The target is a bacterial protein containing a GIY-YIG domain, and the sequence used here may be just one domain of it.

Target sequence: MASLKDIDNLVLRFSLEYRRAELPPIRRSEIYSLFSDKSIVPNAKLYWPETWPNSGERGVYAIFSRGKVLYIGKASLQDLGYRVGSYFMYSPDRKSAIPKSGHTWSQQPTSIVTWAVPKELFFEASALEEFLIFNLNSQLPDNTVGKAT

The binder is an 82-residue minibinder, which starts as: MEELIREALKAIEELKEELVEKYVREEGVPEEDVRARYLYYVVNDPEVDESYIVAVIKVGDRISSYTIYLDEEEGRIRVERN

Structure prediction before any mutation:
């Protein structure tokens, strides 16, 4: 399974290989924990129910379970906050964000990171998402339909 | 931590200079014609209490990446080519 390091490496590679040097950089958020308890996700700087990371921006998001990426998606025509928020609801005790009913994840989601592209370049979200999924392929258990383990 | 990050950024710059020198030698072009850039993220690992830098360096059409581990306990960095 891929890690945050693997994604960051690919985002930087995408930026250096395909983006003009003059463009605003792709901004990576702090790690956002899906738990209010600050001890559950190491090195998180944002916590449920704080505002989703880069919520008003366009870009790519990754959903993790204990430091391993489950899923990568994009927000090109909608804000990142809207897209990320569409996956989760309050837990009964309101101390965490849990998957909405009917959503199946291979492991419990624990954290989120987002990468923001410039709003005027919203289409980069689609390109970056495709680049990440292509290069990570089998390391994204919840992006790959019908993949054998 | 900020001192280790500063040390790591210096190491990236030195790596870039080495890569430019190699490119000049291998491609036979003037150094002033070589374009070289790098980008990095400081990565706080969400699985363990560990921090490192991921750096990617492009020299001409060549691209390479590095992980720079920030060992606060030892006060040292360790550079690993990916």
């Amino acid at each position: 399974m891929a890690s945050l390091k693997d994604i960051d490496n690919l985002v930087l590679r995408f930026s250096l290989e395909y983006r003009r040097a003059e463009l605003p950089p792709i901004r990576r958020s702090e790690i956002y924990s899906l738990f209010s308890d600050k001890s559950i996700v190491p090195n998180a700087k944002l916590y449920w129910p704080e505002t989703w990371p880069n919520s008003g921006e366009r870009g790519v998001y990754a959903i993790f379970s204990r430091g391993k990426v489950l899923y990568i998606g994009k927000a090109s025509l909608q804000d990142l906050g809207y897209r990320v928020g569409s996956y989760f609801m309050y837990s009964p005790d309101r101390k965490s964000a849990i998957p909405k009913s009917g959503h199946t994840w291979s492991q419990q989601p624990t954290s989120i990171v987002t990468w923001a592209v410039p709003k005027e370049l919203f289409f980069e979200a689609s390109a970056l998402e495709e680049f990440l999924i292509f290069n990570l392929n089998s390391q994204l258990p919840d992006n790959t339909v019908g993949k054998a383990t | 931590m900020e001192e280790l990050i500063r040390e790591a950024l210096k190491a990236i710059e030195e790596l870039k200079e080495e890569l430019v020198e190699k490119y000049v030698r291998e491609e036979g072009v003037p150094e002033e014609d070589v374009r070289a850039r790098y980008l990095y993220y400081v990565v706080n690992d969400p699985e363990v209490d560990e921090s490192y830098i991921v750096a990617v360096i492009k020299v001409g059409d060549r691209i390479s990446s590095y992980t720079i581990y920030l060992d606060e306990e030892e006060g040292r960095i360790r550079v690993e080519r990916n």

The site centres on a target helix running through L4, K5, D8, N9, L12, R13 and L16, together with loop residues such as R28, I31 and G67. The binder meets it with three strands and a loop. All the structures and effects described here are computed, coming from predicted complexes assessed at the interface, with nothing measured.

Each candidate makes one substitution in the parent, the best design so far, and is compared with it. The parent stays the same unless a substitution is said to be carried forward.

## Position 47

What happens with E47->D in the binder's loop? The modelled interface deteriorates. Glutamate lies against target G67 and forms a salt bridge with target K68, while aspartate keeps only the G67 contact. The charge is the same, but a side chain one carbon shorter probably lacks the reach.

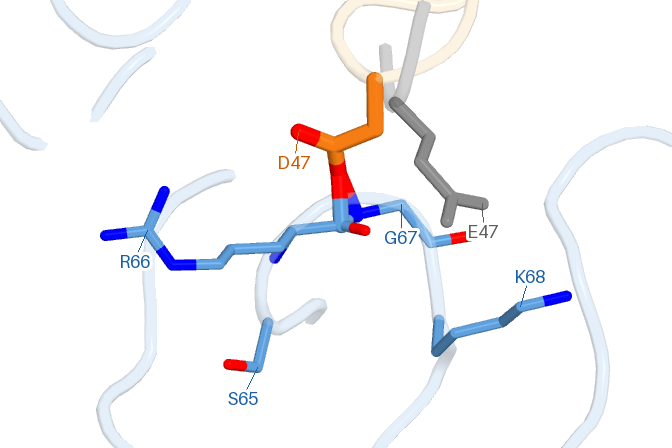
E47->D beside target R66, G67 and K68, with the old side chain gray, the new one orange and target residues blue. These views use one predicted model apiece and draw its polar contacts as dashes; the text goes by what most predictions agree on, which may be fewer bonds.

## Position 63

Does I63->L, in the binder's third strand, make a difference? Predicted binding is essentially unchanged. Leucine keeps isoleucine's contacts with target R13 and E17 and adds L16. Binder R37 and S65 also gain hydrogen bonds, without a net benefit. These equally sized hydrophobic residues seem interchangeable here.

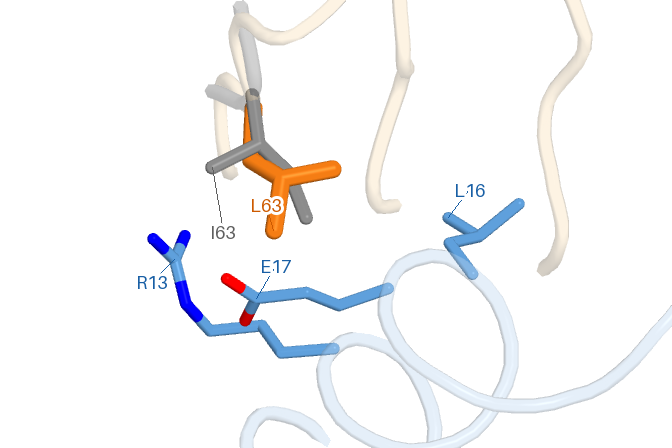
I63->L with target R13, L16 and E17.

## Position 37

How does R37->V fare in the first strand? The modelled interface deteriorates sharply, and the binder can no longer be placed with confidence. Arginine rests against target L16 and A21. Its long hydrocarbon stem may supply packing that valine is too short to provide, though the uncertain structure cannot confirm this.

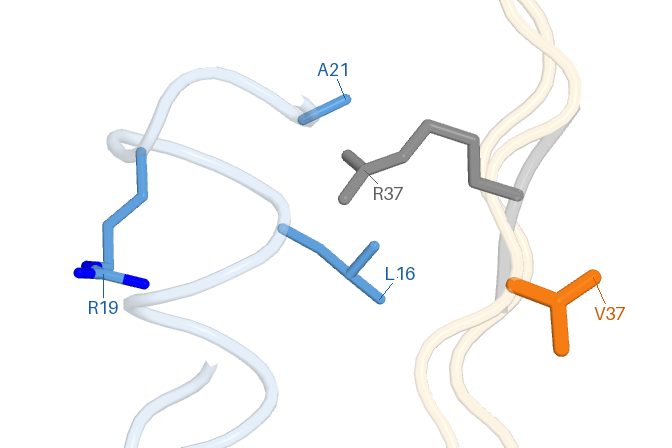
R37->V near target L16, R19 and A21, with the variant laid onto the parent's pose.

## Position 42

What does V42->I do further along that strand? The modelled interface holds steady. Both residues hydrogen-bond to target R28 through their own backbone, which is probably why an extra side-chain carbon matters so little.

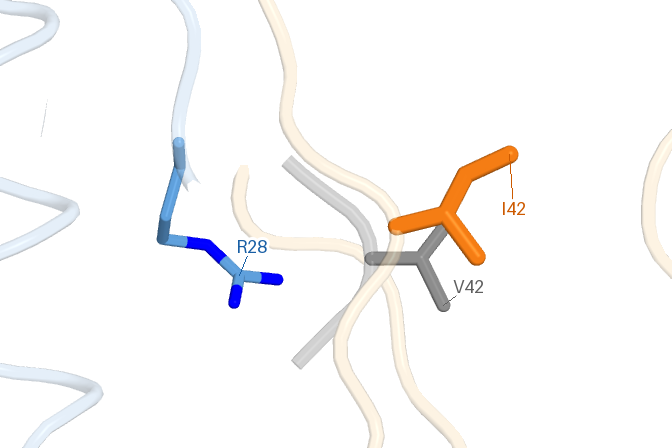
V42->I next to target R28.

## Position 39

What follows from L39->R, also in the first strand? The candidate is predicted to bind far more weakly, with no reliable placement on the target. Leucine sits against target S15 and L16. A long, charged side chain is plausibly a poor match for this largely nonpolar contact.

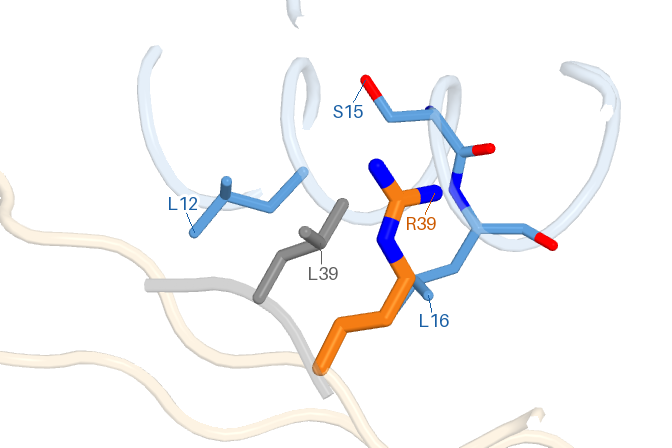
L39->R near target L12, S15 and L16, with the variant overlaid on the parent's pose.

## Position 54

How does the second strand respond to V54->Q? Predicted binding weakens. Valine nestles against K5, N9 and L12 of the target helix. Glutamine gains a hydrogen bond to N9 but loses L12, and binder S65 loses its own bond to N9. The longer side chain appears to give up hydrophobic packing merely to exchange one hydrogen bond for another.

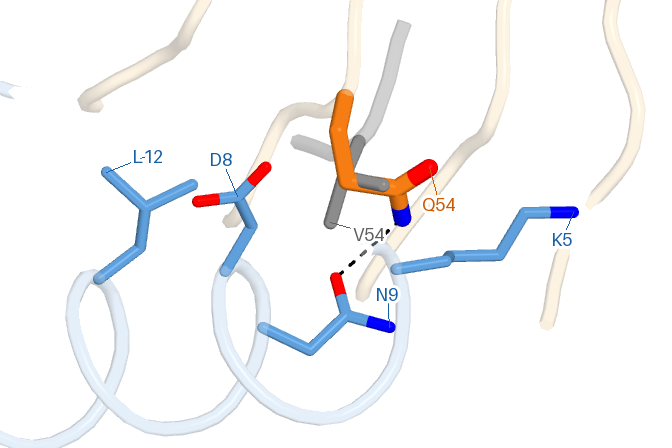
V54->Q among target K5, D8, N9 and L12.

## Position 67

What comes of T67->I in the third strand? The modelled interface deteriorates substantially. Threonine lies against target K5, whereas isoleucine hardly reaches it, and the salt bridge from binder E47 to target K68 disappears. A larger residue making less contact suggests that it fits poorly and shifts the binder.

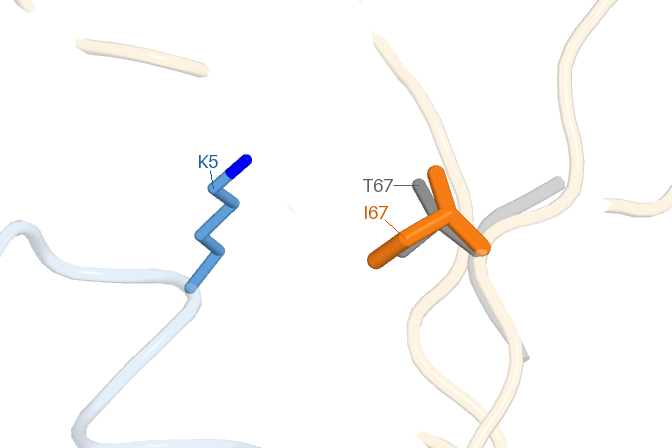
T67->I beside target K5.

## Position 63 again

And I63->V? This candidate is predicted to bind more weakly. Valine touches the same target residues as isoleucine, R13 and E17, so the contacts alone do not explain it. Since leucine is tolerated, having one carbon fewer may leave the packing looser.

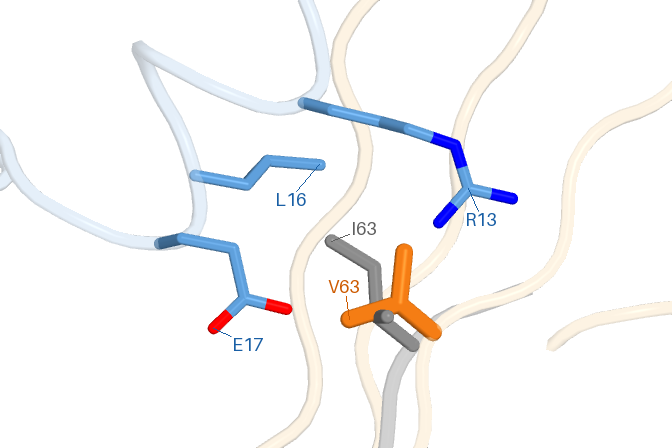
I63->V with target R13, L16 and E17.

## Position 46

What is the effect of P46->I in the loop? The modelled interface deteriorates. Proline touches target I31, and isoleucine extends this to L4, F64 and G67, but neighbouring binder E47 loses its salt bridge to target K68. Proline's ring restricts the backbone, and holding the loop in shape may be worth more than the added contacts.

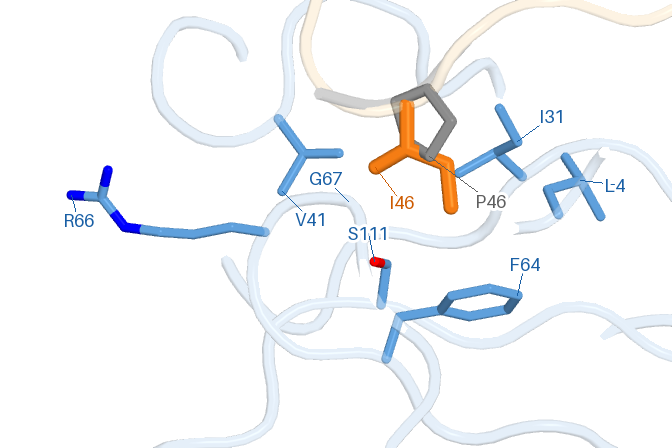
P46->I amid target L4, I31, F64 and G67.

## Position 43

Where does V43->D, in the first strand, lead? Predicted binding drops steeply, and the binder's position becomes uncertain. Valine makes a hydrophobic contact with target L4. Aspartate is costly to remove from water and tends to disfavor strands, and either property could be responsible.

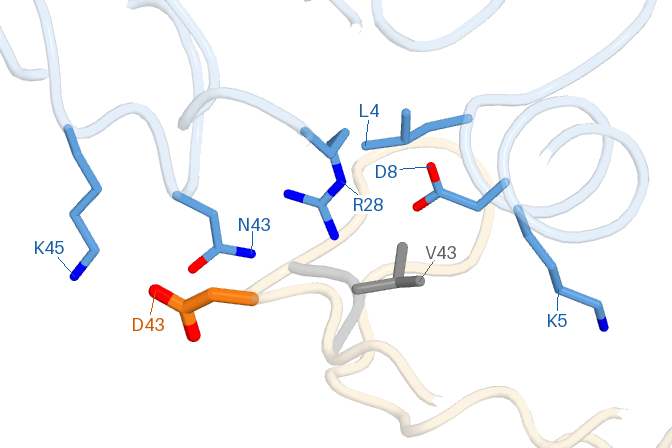
V43->D near target L4, D8 and R28, with the variant laid onto the parent's pose.

## Position 44

Does the adjacent substitution N44->S matter? Yes, the modelled interface deteriorates. Asparagine only brushes target E30, I31 and N43, and serine only brushes target K45. Such faint contacts offer no clear explanation.

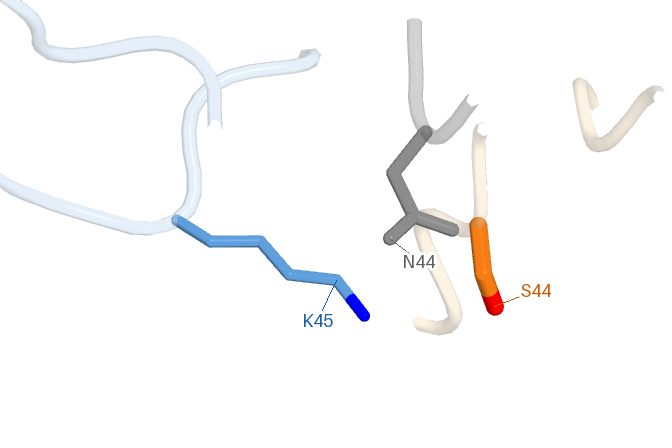
N44->S near target K45, with the parent laid onto the new pose.

## Position 24

What about V24->A, in the binder's first helix? The modelled interface improves, and the substitution is carried forward. Neither residue has a lasting contact with the target, but the binder's loop settles differently. Its P46 gains target A44, while its E47 gives up the K68 salt bridge and gains target V41 and a hydrogen bond to the G67 backbone. Alanine suits helices better than valine does, so the effect may travel through the binder's own fold.

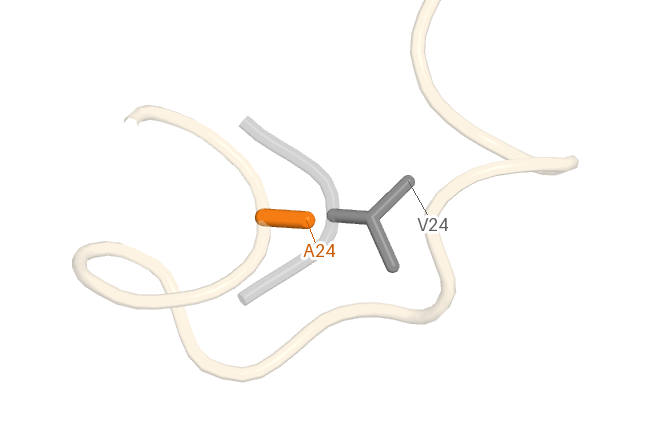
V24->A, with no target residue close enough to be drawn.

## Position 48

How does V48->E play out in the loop? The candidate is predicted to bind much more weakly. Neither side chain steadily touches the target, yet binder V43, P46 and E47 lose contacts with target R28, A44 and V41, respectively. Valine may support the loop's shape in a way that glutamate cannot.

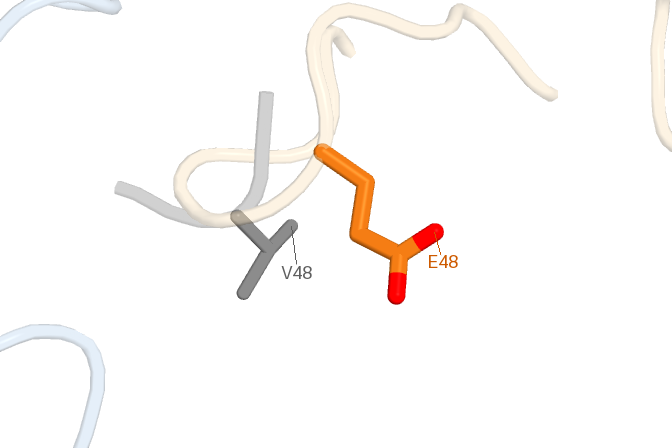
V48->E, with no target residue near enough to show.

## Position 47 again

What does E47->D do in the current parent? The modelled interface deteriorates here too. Glutamate now touches target V41, R66 and G67, and hydrogen-bonds to T110, S111 and the G67 backbone. Aspartate holds none of these steadily, and binder V43 and P46 lose contacts as well. Reach again seems to matter, even with different partners.

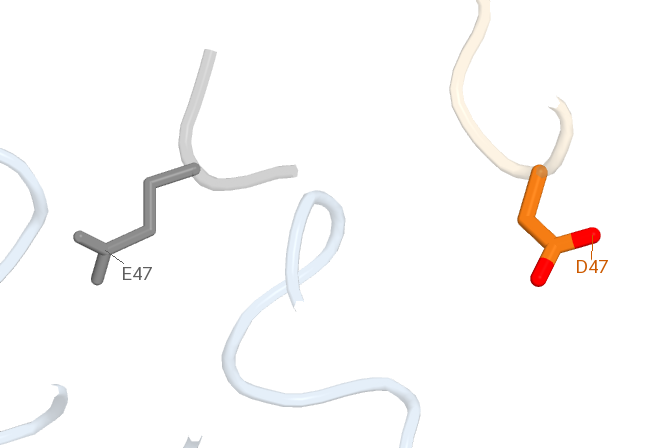
E47->D, with the parent laid onto the new pose and no target residue close enough to draw.

## Position 17

What results from E17->R in the binder's first helix? Predicted binding weakens. The position stays off the interface, but contacts shift elsewhere: binder N44 and D45 pick up target N43, while binder V43 loses target R28 and binder P46 loses target N43 and A44. The charge reversal presumably acts indirectly, by a route the contacts do not reveal.

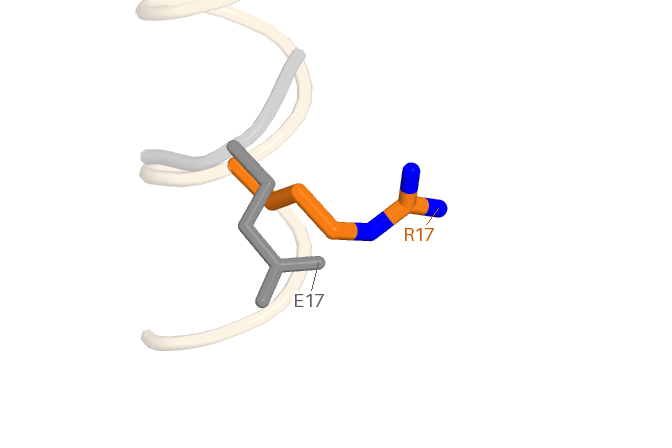
Binder E17->R, with no target residue in range.

## Position 52

How does Y52->E fare in the second strand? The modelled interface deteriorates severely. Tyrosine lies against target K5, and glutamate forms a salt bridge with it instead. Binder V43 and P46 lose contacts, despite gains by N44 and D45. A broad aromatic ring against the lysine appears more valuable here than a charge pair, which water can weaken.

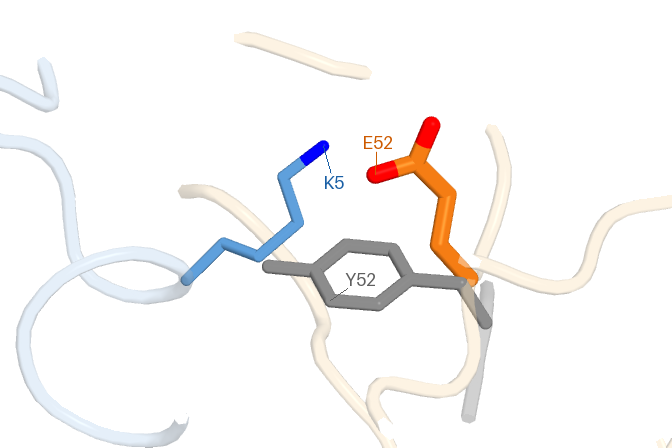
Y52->E beside target K5.

## Position 54 again

What happens with V54->L? The candidate is predicted to bind more weakly. In this parent valine touches target D8, N9 and L12, and leucine adds K5. Among other shifts, however, binder P46 loses target N43 and A44, and binder E47 loses target V41. As with glutamine, a longer side chain may sit less comfortably against the helix than compact valine.

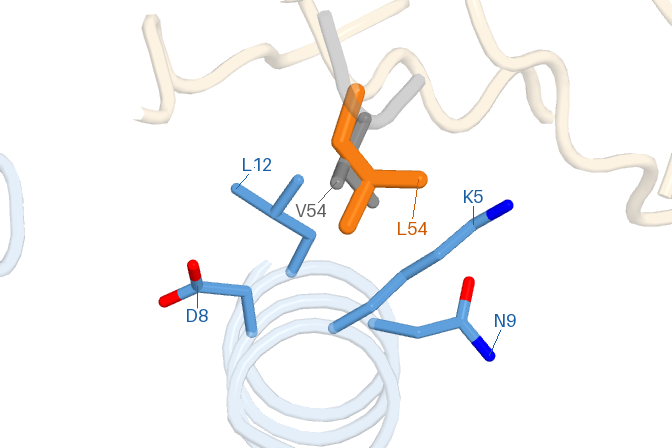
V54->L among target K5, D8, N9 and L12.

## Position 67 again

What does T67->V bring? The candidate is predicted to bind more tightly and becomes the parent. Valine keeps threonine's contact with target K5. Binder Y69 loses its hydrogen bond to that lysine, but binder E50 gains a salt bridge to it, and binder V54 and V56 gain target K5 and R13, respectively. Swapping a hydroxyl for a methyl probably suits the lysine's hydrocarbon stem while avoiding isoleucine's bulk.

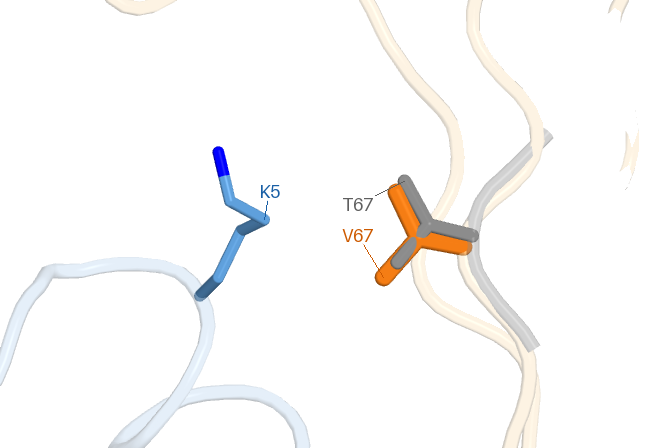
T67->V beside target K5.

## Position 67 revisited

And V67->A? The modelled interface deteriorates sharply. Alanine scarcely grazes target K5, where valine rests against it. Binder Y69 and E80 gain polar contacts with K5, but binder E50 loses its salt bridge, and binder N44 and P46 lose contacts too. Alanine seems too small and isoleucine too large for a space that valine fills.

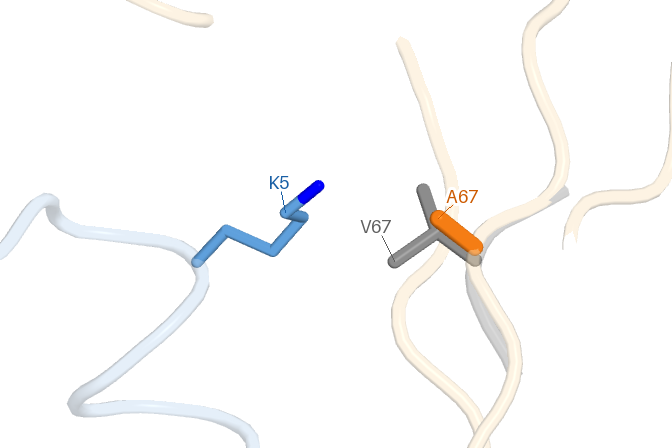
V67->A beside target K5.

## The resulting design

The best design overall carries V24->A and T67->V. It is predicted to bind far more tightly than the starting design, and its interface is modelled with confidence.

Final sequence: MEELIREALKAIEELKEELVEKYAREEGVPEEDVRARYLYYVVNDPEVDESYIVAVIKVGDRISSYVIYLDEEEGRIRVERN

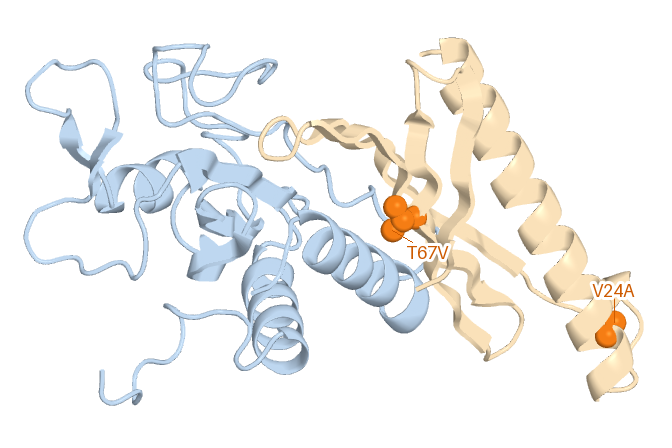
The whole final complex, with the target pale blue, the binder pale orange and the side chains that differ from the start as orange spheres.

## What this target wants

The predictions favor close-fitting, mostly nonpolar surfaces along the target helix. Around target K5, they favor the binder's aromatic Y52 and compact V54 and V67, with E50 supplying a salt bridge. Toward target R13, L16 and A21, they favor isoleucine or leucine at binder position 63, leucine at 39 and the long arginine at 37. Binder Y41, V56 and S65 also carry contacts, but are untested by substitution.

Against the target's loops, the models prefer the binder's V43, N44, P46 and full-length E47, apparently supported by V48. Position 42 bonds through its backbone and accepts valine or isoleucine. Away from the interface, alanine is favored over valine at binder position 24, and glutamate over arginine at 17.

The predictions argue against introducing charge at binder positions 39, 43, 48 or 52, shortening 37, 47 or 63, lengthening 54, or departing from valine's size at 67. An added contact or salt bridge is no guarantee of a better modelled interface, especially when contacts elsewhere are lost with it.